Mutating a nanobody against a Paludibaculum CBM6 domain-containing protein

The target was a CBM6 domain-containing protein from Paludibaculum, or possibly one domain of it: MKLLVALFCLAASAGPSNEIVARAAACTFGPRAGVQARVEQHGKTTVIANWIQPLDVPYWTVDVPRIGRYAVELVYAAKPASAGVRFTVTLQGYSMGMTKGVVQATKDEKLETFRIGDMELEPGRHRLFVQPENKAGQPAMMLERVQLHWIGN

The starting nanobody, numbered sequentially rather than by an antibody scheme, was: DVQLVESGGGLVQAGGSLRVSCAASGRTFSILSTGWFRQAPGKEREFVAAILSITNVAYYADSVKGRFTISRDSAKNTVYLQMNSLKPEDTAVYYCAASDEFDAELLARLSYYKYWGQGTQVTVSS

The two are predicted to dock like this:
Amino acid sequence: MKLLVALFCLAASAGPSNEIVARAAACTFGPRAGVQARVEQHGKTTVIANWIQPLDVPYWTVDVPRIGRYAVELVYAAKPASAGVRFTVTLQGYSMGMTKGVVQATKDEKLETFRIGDMELEPGRHRLFVQPENKAGQPAMMLERVQLHWIGN
Amino acid sequence: DVQLVESGGGLVQAGGSLRVSCAASGRTFSILSTGWFRQAPGKEREFVAAILSITNVAYYADSVKGRFTISRDSAKNTVYLQMNSLKPEDTAVYYCAASDEFDAELLARLSYYKYWGQGTQVTVSS
């Protein structure tokens, strides 16, 4: 058991990466049972969809590999009804990073990449949350992933 | 480590009001679920109110709904419990608690909380 875990950890620790990726397929939903948001097929990939309740929050456990500033991007599709929905991306660890964005509609429900801002992070295990401020019944977005890219210290 | 310190307890007449405070120090968990529990003599510690992290939604025990209000001042890393229309049965030691979990359905359980204060006495006289 320990040796297998150590082997796996050594493979996973083959040097720090510049990227953190949180994909729809790997998220957890909270904070309660009865969330309506769910992972659905979207072309050849999956997205968080049916995100029509304001308190449905997807989140992930991620490892921040390097101290410094990270560019924060979301890859999502959005219907016109979602345009203008405000949202917050939070990474909670020993310290906290936070960036806010506003949903833009995408053409023909195609996935597009949006840079929403930067945040400063310390290394270590964090939980990543995306919390929209949509109204009940208003879809927030169809989110494929959150990605962060190290851009300096 | 997170350290929690309650303050503001005291003696108050029935029907009165009191505000208790919980200040967090040490590691900064500016986005922790934070709650209040209370324990009367000879009774089990029971849930009073909590604010869930991330969403900032407040939850209350049925016995205090409409009388108590939980609030947070993130700049001061402090959580408050405003207690109005106090009754003798509200007499207890009030404990502040905090958790790095994110689950609204477990928020009322003692085991949800990792960090605990030492408590502050609230006494409501007839």

All structures and outcomes described here were predicted by a model, and none was measured in an experiment.

The first variant combined L32H in CDR1 with F102T in CDR3. Leu32 only grazed target Gln92, while Phe102 lay against target Gly30, Pro31, Val57, Tyr59 and Phe129. When the pair was introduced, predicted binding was greatly weakened, and the starting design remained the incumbent. The variant could not be placed reliably on the target. A small threonine probably could not cover that largely nonpolar patch, though the histidine may have contributed.

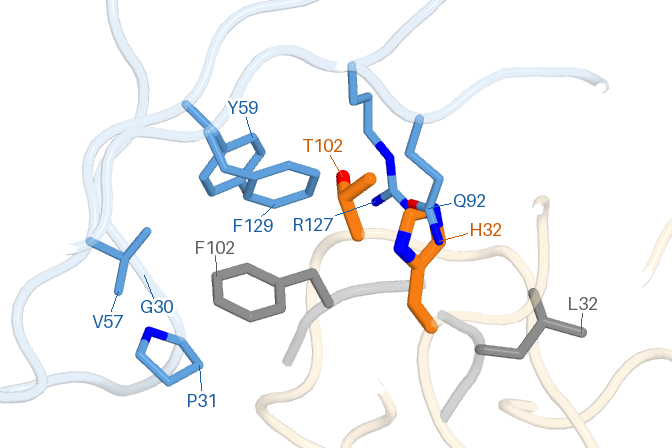
F102T and L32H laid onto the earlier pose, with old side chains gray, new ones orange and target residues, including Tyr59, Gln92 and Phe129, blue. Dashes in these pictures mark polar contacts in a single prediction; the description keeps to bonds found in a majority of the models.

D100E lengthened a CDR3 aspartate whose backbone hydrogen-bonded to target Arg127. With it installed, the nanobody was predicted to be an equivalent binder, and the mutation was not kept. Glu100 made the same bond, as one might expect of a main-chain contact. Elsewhere, binder Glu105 stopped packing against target Arg32, at no evident net cost.

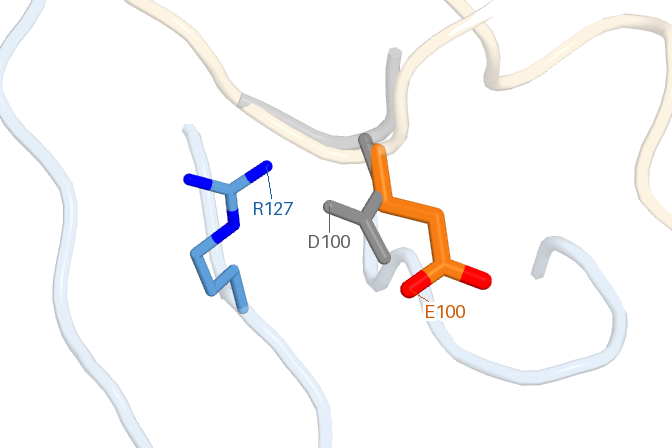
D100E beside target Arg127.

L110K put a charge on a CDR3 position that had no persistent contact with the target. The mutation spared predicted affinity, and the incumbent stood. Lys110 did not engage the target either, which probably explains why so different a side chain mattered so little.

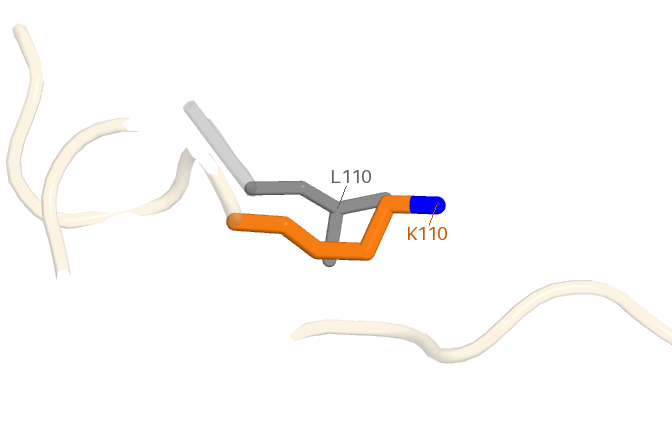
L110K, with no target residue near enough to draw.

E105D shortened a CDR3 glutamate that rested against target Arg32 and Ala33 and hydrogen-bonded to the Ala33 backbone. This variant gained predicted affinity and became the incumbent. Asp105 kept the hydrogen bond and the Arg32 contact but no longer packed against Ala33, so its contacts alone did not explain the gain. Perhaps the shorter side chain gave up less freedom in making the same bond.

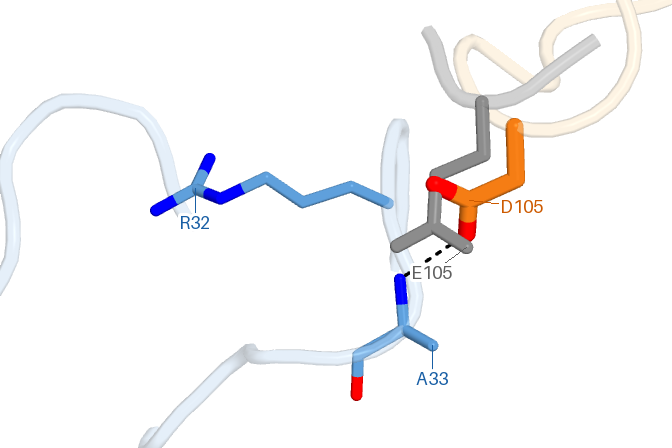
E105D with target Arg32 and Ala33.

With Asp105 carried forward, T55H was paired with E101W. In the incumbent, Thr55 of CDR2 touched target Leu55, and Glu101 of CDR3 formed a salt bridge with target Arg127. When both mutations went in, computed binding fell sharply. No dependable pose emerged, and the pair was dropped. Tryptophan could not have supplied the negative charge, and histidine may have fitted poorly against the leucine, but the effects were not separated.

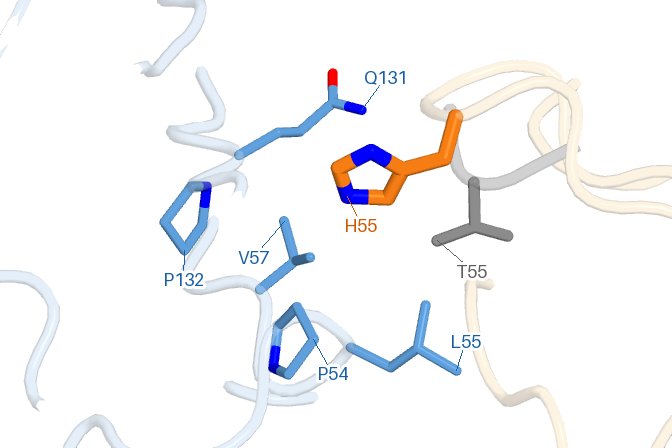
T55H among target Pro54, Leu55, Val57, Gln131 and Pro132.

E101Y changed only the glutamate that paired with target Arg127. With tyrosine there, the nanobody was predicted to be a far inferior binder. Its position on the target became uncertain, and Glu101 stayed. An aromatic ring can stack against arginine, but here that possibility seemed no substitute for a carboxylate.

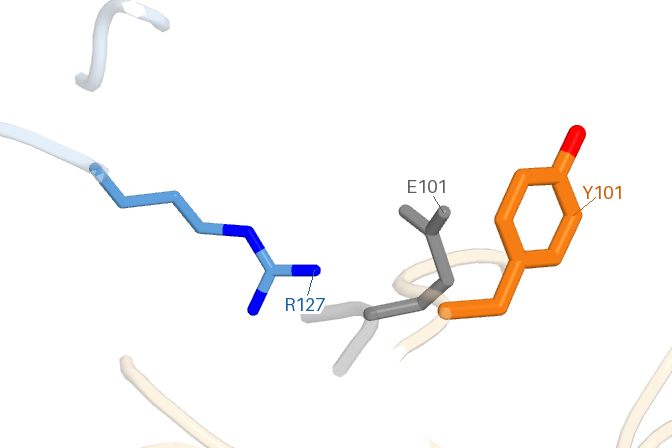
E101Y beside target Arg127.

D100T returned to binder Asp100, which in this incumbent only brushed target Arg127. The mutation left modelled affinity about where it was and was not adopted. Thr100 made the same glancing contact. Since both glutamate and neutral threonine were tolerated, the charge at position 100 appeared dispensable, unlike that of its neighbor.

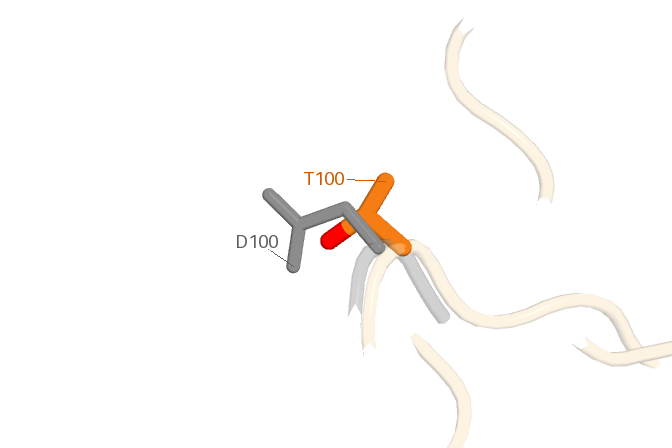
D100T, with no target residue within drawing range.

L32T and I54M altered two aliphatic residues together. Leu32 of CDR1 now leaned on target Gln92 and Phe129, and Ile54 of CDR2 on target Thr90, Phe129 and Gln131, all strand residues. The variant lost a great deal of predicted affinity and was discarded without a trustworthy pose. Threonine offers less nonpolar surface than leucine, and methionine is more flexible than isoleucine, so either could have loosened the packing around target Phe129.

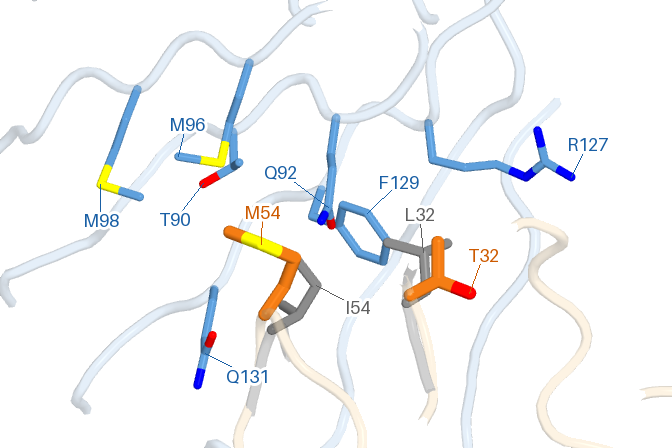
I54M and L32T with target residues including Thr90, Gln92, Phe129 and Gln131.

A104R and D105L came together in CDR3. Ala104 sat against target Pro31 and shared a main-chain hydrogen bond with it, while Asp105 touched target Arg32 and bonded to the Ala33 backbone. When they were introduced, predicted binding was much weaker, and the incumbent held. Arg104 still touched Pro31, but the main-chain bond was gone, and Leu105 made no lasting contact. A leucine side chain cannot hydrogen-bond, and the bulky arginine may have displaced the backbone, so both plausibly helped release this target loop.

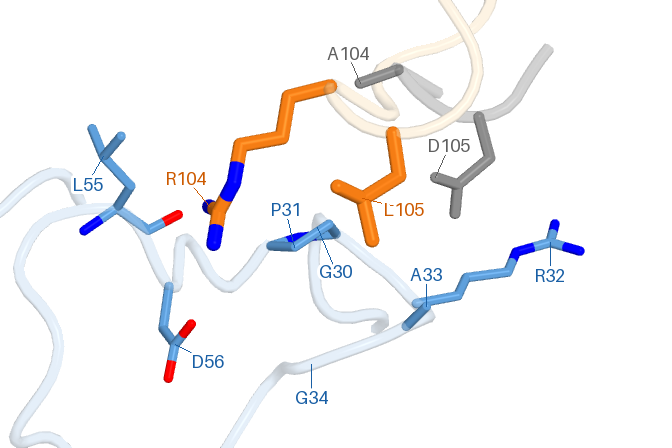
A104R and D105L with target Gly30 through Gly34, Leu55 and Asp56.

F102D replaced only the CDR3 ring that covered target Gly30, Pro31, Val57, Tyr59 and Phe129. With aspartate installed, the design was computed to be a much poorer binder and was set aside. No convincing complex was obtained. This time the loss belonged to position 102 alone, probably because broad aromatic packing had been traded for a small charged group that is costly to bury.

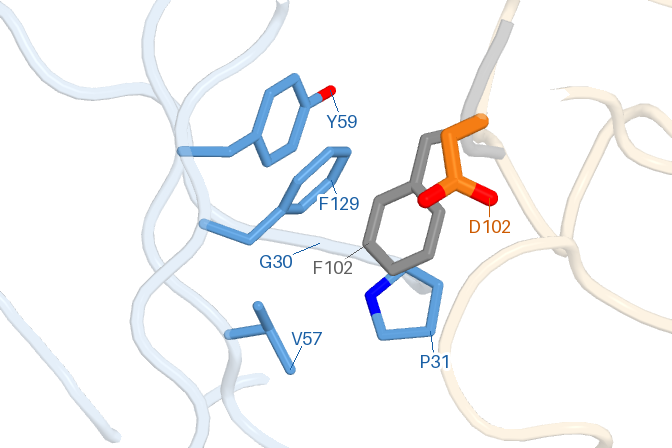
F102D laid onto the earlier pose, with target Gly30, Pro31, Val57, Tyr59 and Phe129.

E101P put proline in place of the binder's salt-bridge partner for target Arg127. The mutation severely compromised predicted affinity, gave no well-defined pose and was rejected. Proline may have distorted CDR3, but the simplest reading was what it shared with tyrosine and tryptophan at this position: none could offer the arginine a negative charge.

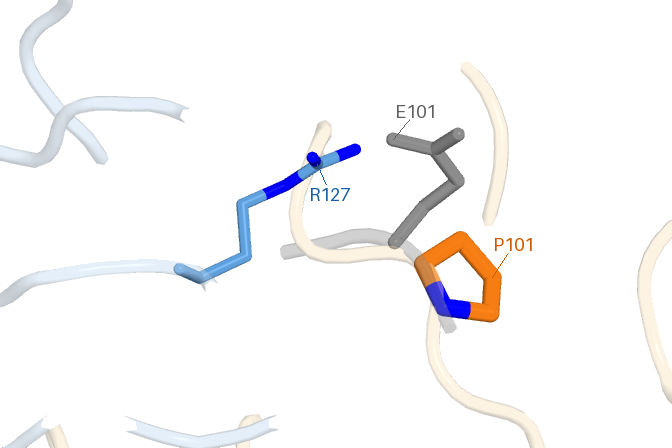
E101P beside target Arg127.

I54L was combined with A104K. Binder Ile54 lay across target Thr90, Phe129 and Gln131, and Ala104 held target Pro31 through packing and a main-chain bond. The variant lost heavily in predicted affinity and was not retained. Its placement was too uncertain to read contacts from. Lysine, like arginine before it, may have been too long for position 104, although even leucine's shifted branch could have spoiled the fit at 54.

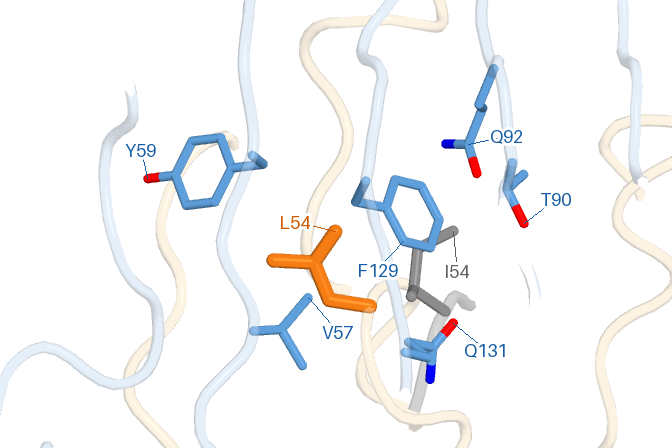
I54L with target residues including Thr90, Phe129 and Gln131.

F29K was tried alongside D103V. Phe29 of CDR1 rested on target Ser95 and Met96 and hydrogen-bonded through its backbone to target Gln92, while Asp103 of CDR3 hardly reached target Pro31. When these entered the incumbent, modelled binding was drastically weakened, and neither was kept. There was no reliable pose to inspect. Lysine may have been unwelcome near Met96, or Asp103 may have helped shape CDR3 in a way its slight contact did not reveal.

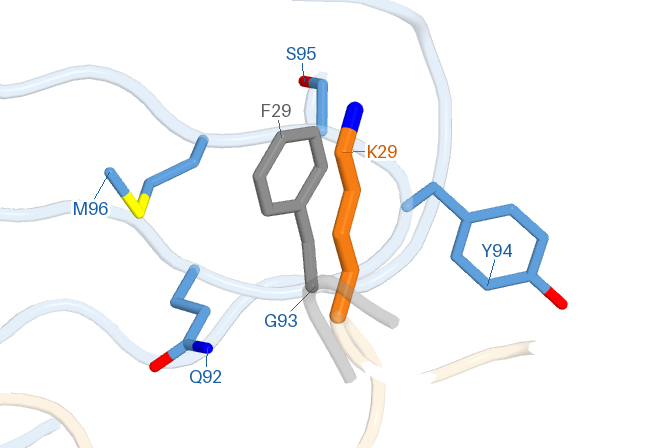
F29K with target Gln92 through Met96.

I54K and D103M changed the binder isoleucine that contacted target Thr90, Phe129 and Gln131 and the aspartate that skimmed target Pro31. With both installed, the nanobody was predicted to bind far worse, and the incumbent was unchanged. It settled into no credible pose. A charge against Phe129 was a likely liability, but Asp103 had again been removed, so the blame could not be assigned.

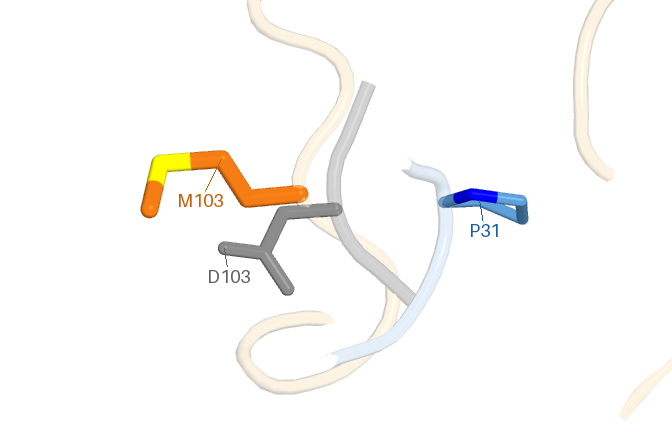
D103M laid onto the earlier pose, beside target Pro31.

F29S and T34S both lay in CDR1. Phe29 contacted target Ser95 and Met96, with its backbone bonded to target Gln92, whereas Thr34 had no regular partner on the target. The mutations boosted predicted affinity, and both joined Asp105 in the new incumbent. Ser29 gave up Met96 but kept the Gln92 bond and the Ser95 contact. It added a main-chain hydrogen bond with target Gly93, and its hydroxyl bonded to the backbone of target Gly93 and Tyr94. A small polar residue probably let the loops approach in a way that phenylalanine or lysine could not. Ser34 still made no steady contact, though an indirect contribution could not be excluded.

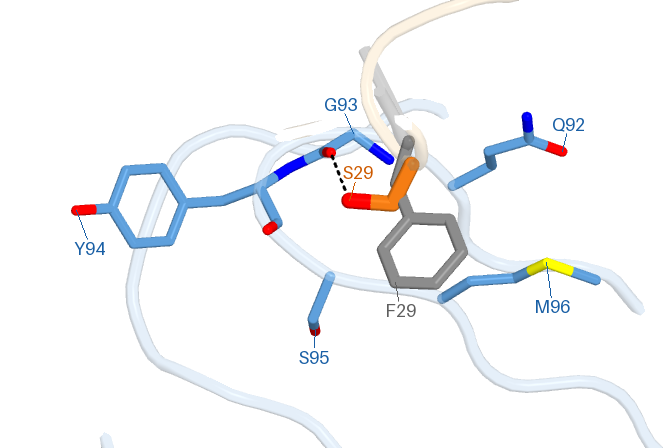
F29S with target Gln92 through Met96.

L110K was then made on this new background, where binder Leu110 still had no stable contact with the target. The variant kept its predicted affinity without displacing the incumbent. Lys110 again found no partner, consistent with a position outside the interface.

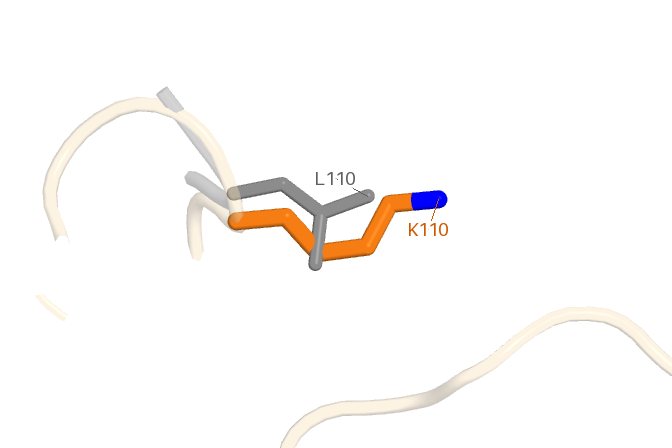
L110K, with no target residue close enough to show.

D103K and A104L altered adjacent CDR3 residues, the aspartate at the fringe of target Pro31 and the alanine packed and backbone-bonded to it. When they were introduced, computed binding dropped steeply, and the pair was discarded. No bound arrangement could be trusted. Leucine may have crowded the proline, or the charge reversal may have unsettled CDR3 near target Arg32.

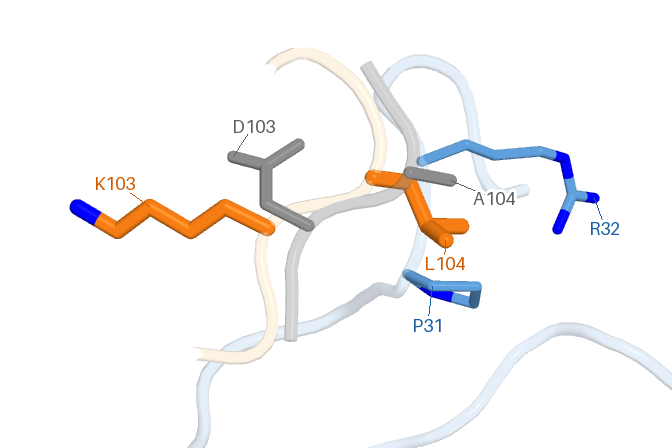
A104L and D103K laid onto the earlier pose, with target Pro31 and Arg32.

S33A accompanied A104S. Ser33 of CDR1 made no consistent target contact, while Ala104 had its packing and main-chain bond with target Pro31. With these installed, the design was predicted to be a far inferior binder and was not kept. Ala33 remained out of contact. Ser104 still touched Pro31, but a side-chain hydrogen bond to the proline's backbone replaced the main-chain one. That exchange may have shifted CDR3, or losing the Ser33 hydroxyl may have disturbed CDR1; the contacts did not clearly account for so large a loss.

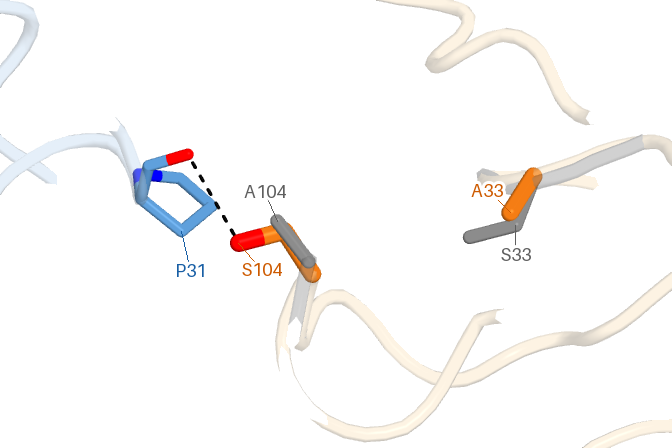
A104S and S33A with target Pro31, the old binder laid onto the new pose.

The best design overall carried F29S, T34S and E105D. It had a confidently modelled interface and was predicted to bind far better than the start. Its sequence was: DVQLVESGGGLVQAGGSLRVSCAASGRTSSILSSGWFRQAPGKEREFVAAILSITNVAYYADSVKGRFTISRDSAKNTVYLQMNSLKPEDTAVYYCAASDEFDADLLARLSYYKYWGQGTQVTVSS

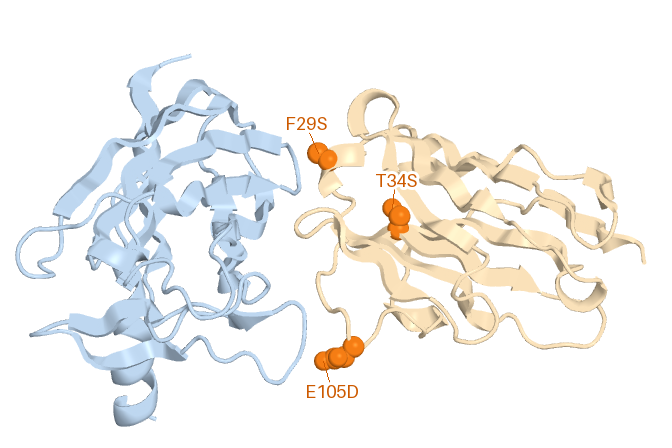
The whole final complex, with the target pale blue, the binder pale orange and side chains that differ from the start as orange spheres.

Taken together, the predictions favored a CDR3 that matched both the shape and the charge of this target. Binder Phe102 covered the patch around target Pro31, Tyr59 and Phe129, and Glu101 paired with target Arg127, with single mutations supporting the importance of each. Along the target loop from Pro31 to Ala33, they favored a short acid at binder position 105 and apparently alanine at 104, although the alanine was never changed alone.

In the other loops, the favored design offered a small hydrogen-bonding residue at position 29 to the backbone of target Gly93 and Tyr94, supported by bonds from binder Arg27 and the main chain of Ser30 and Ile31. It kept branched nonpolar Leu32 and Ile54 against target Phe129, with binder Leu52 on target Pro31 and binder Thr55 and Val57 on target Leu55.

The predictions argued most clearly against removing the binder's ring at 102 or its acid at 101. On the weaker evidence of paired mutations, they also discouraged replacing Leu32, Ile54, Asp103 or Ala104, while positions 100 and 110 tolerated the changes tried but offered no predicted gain.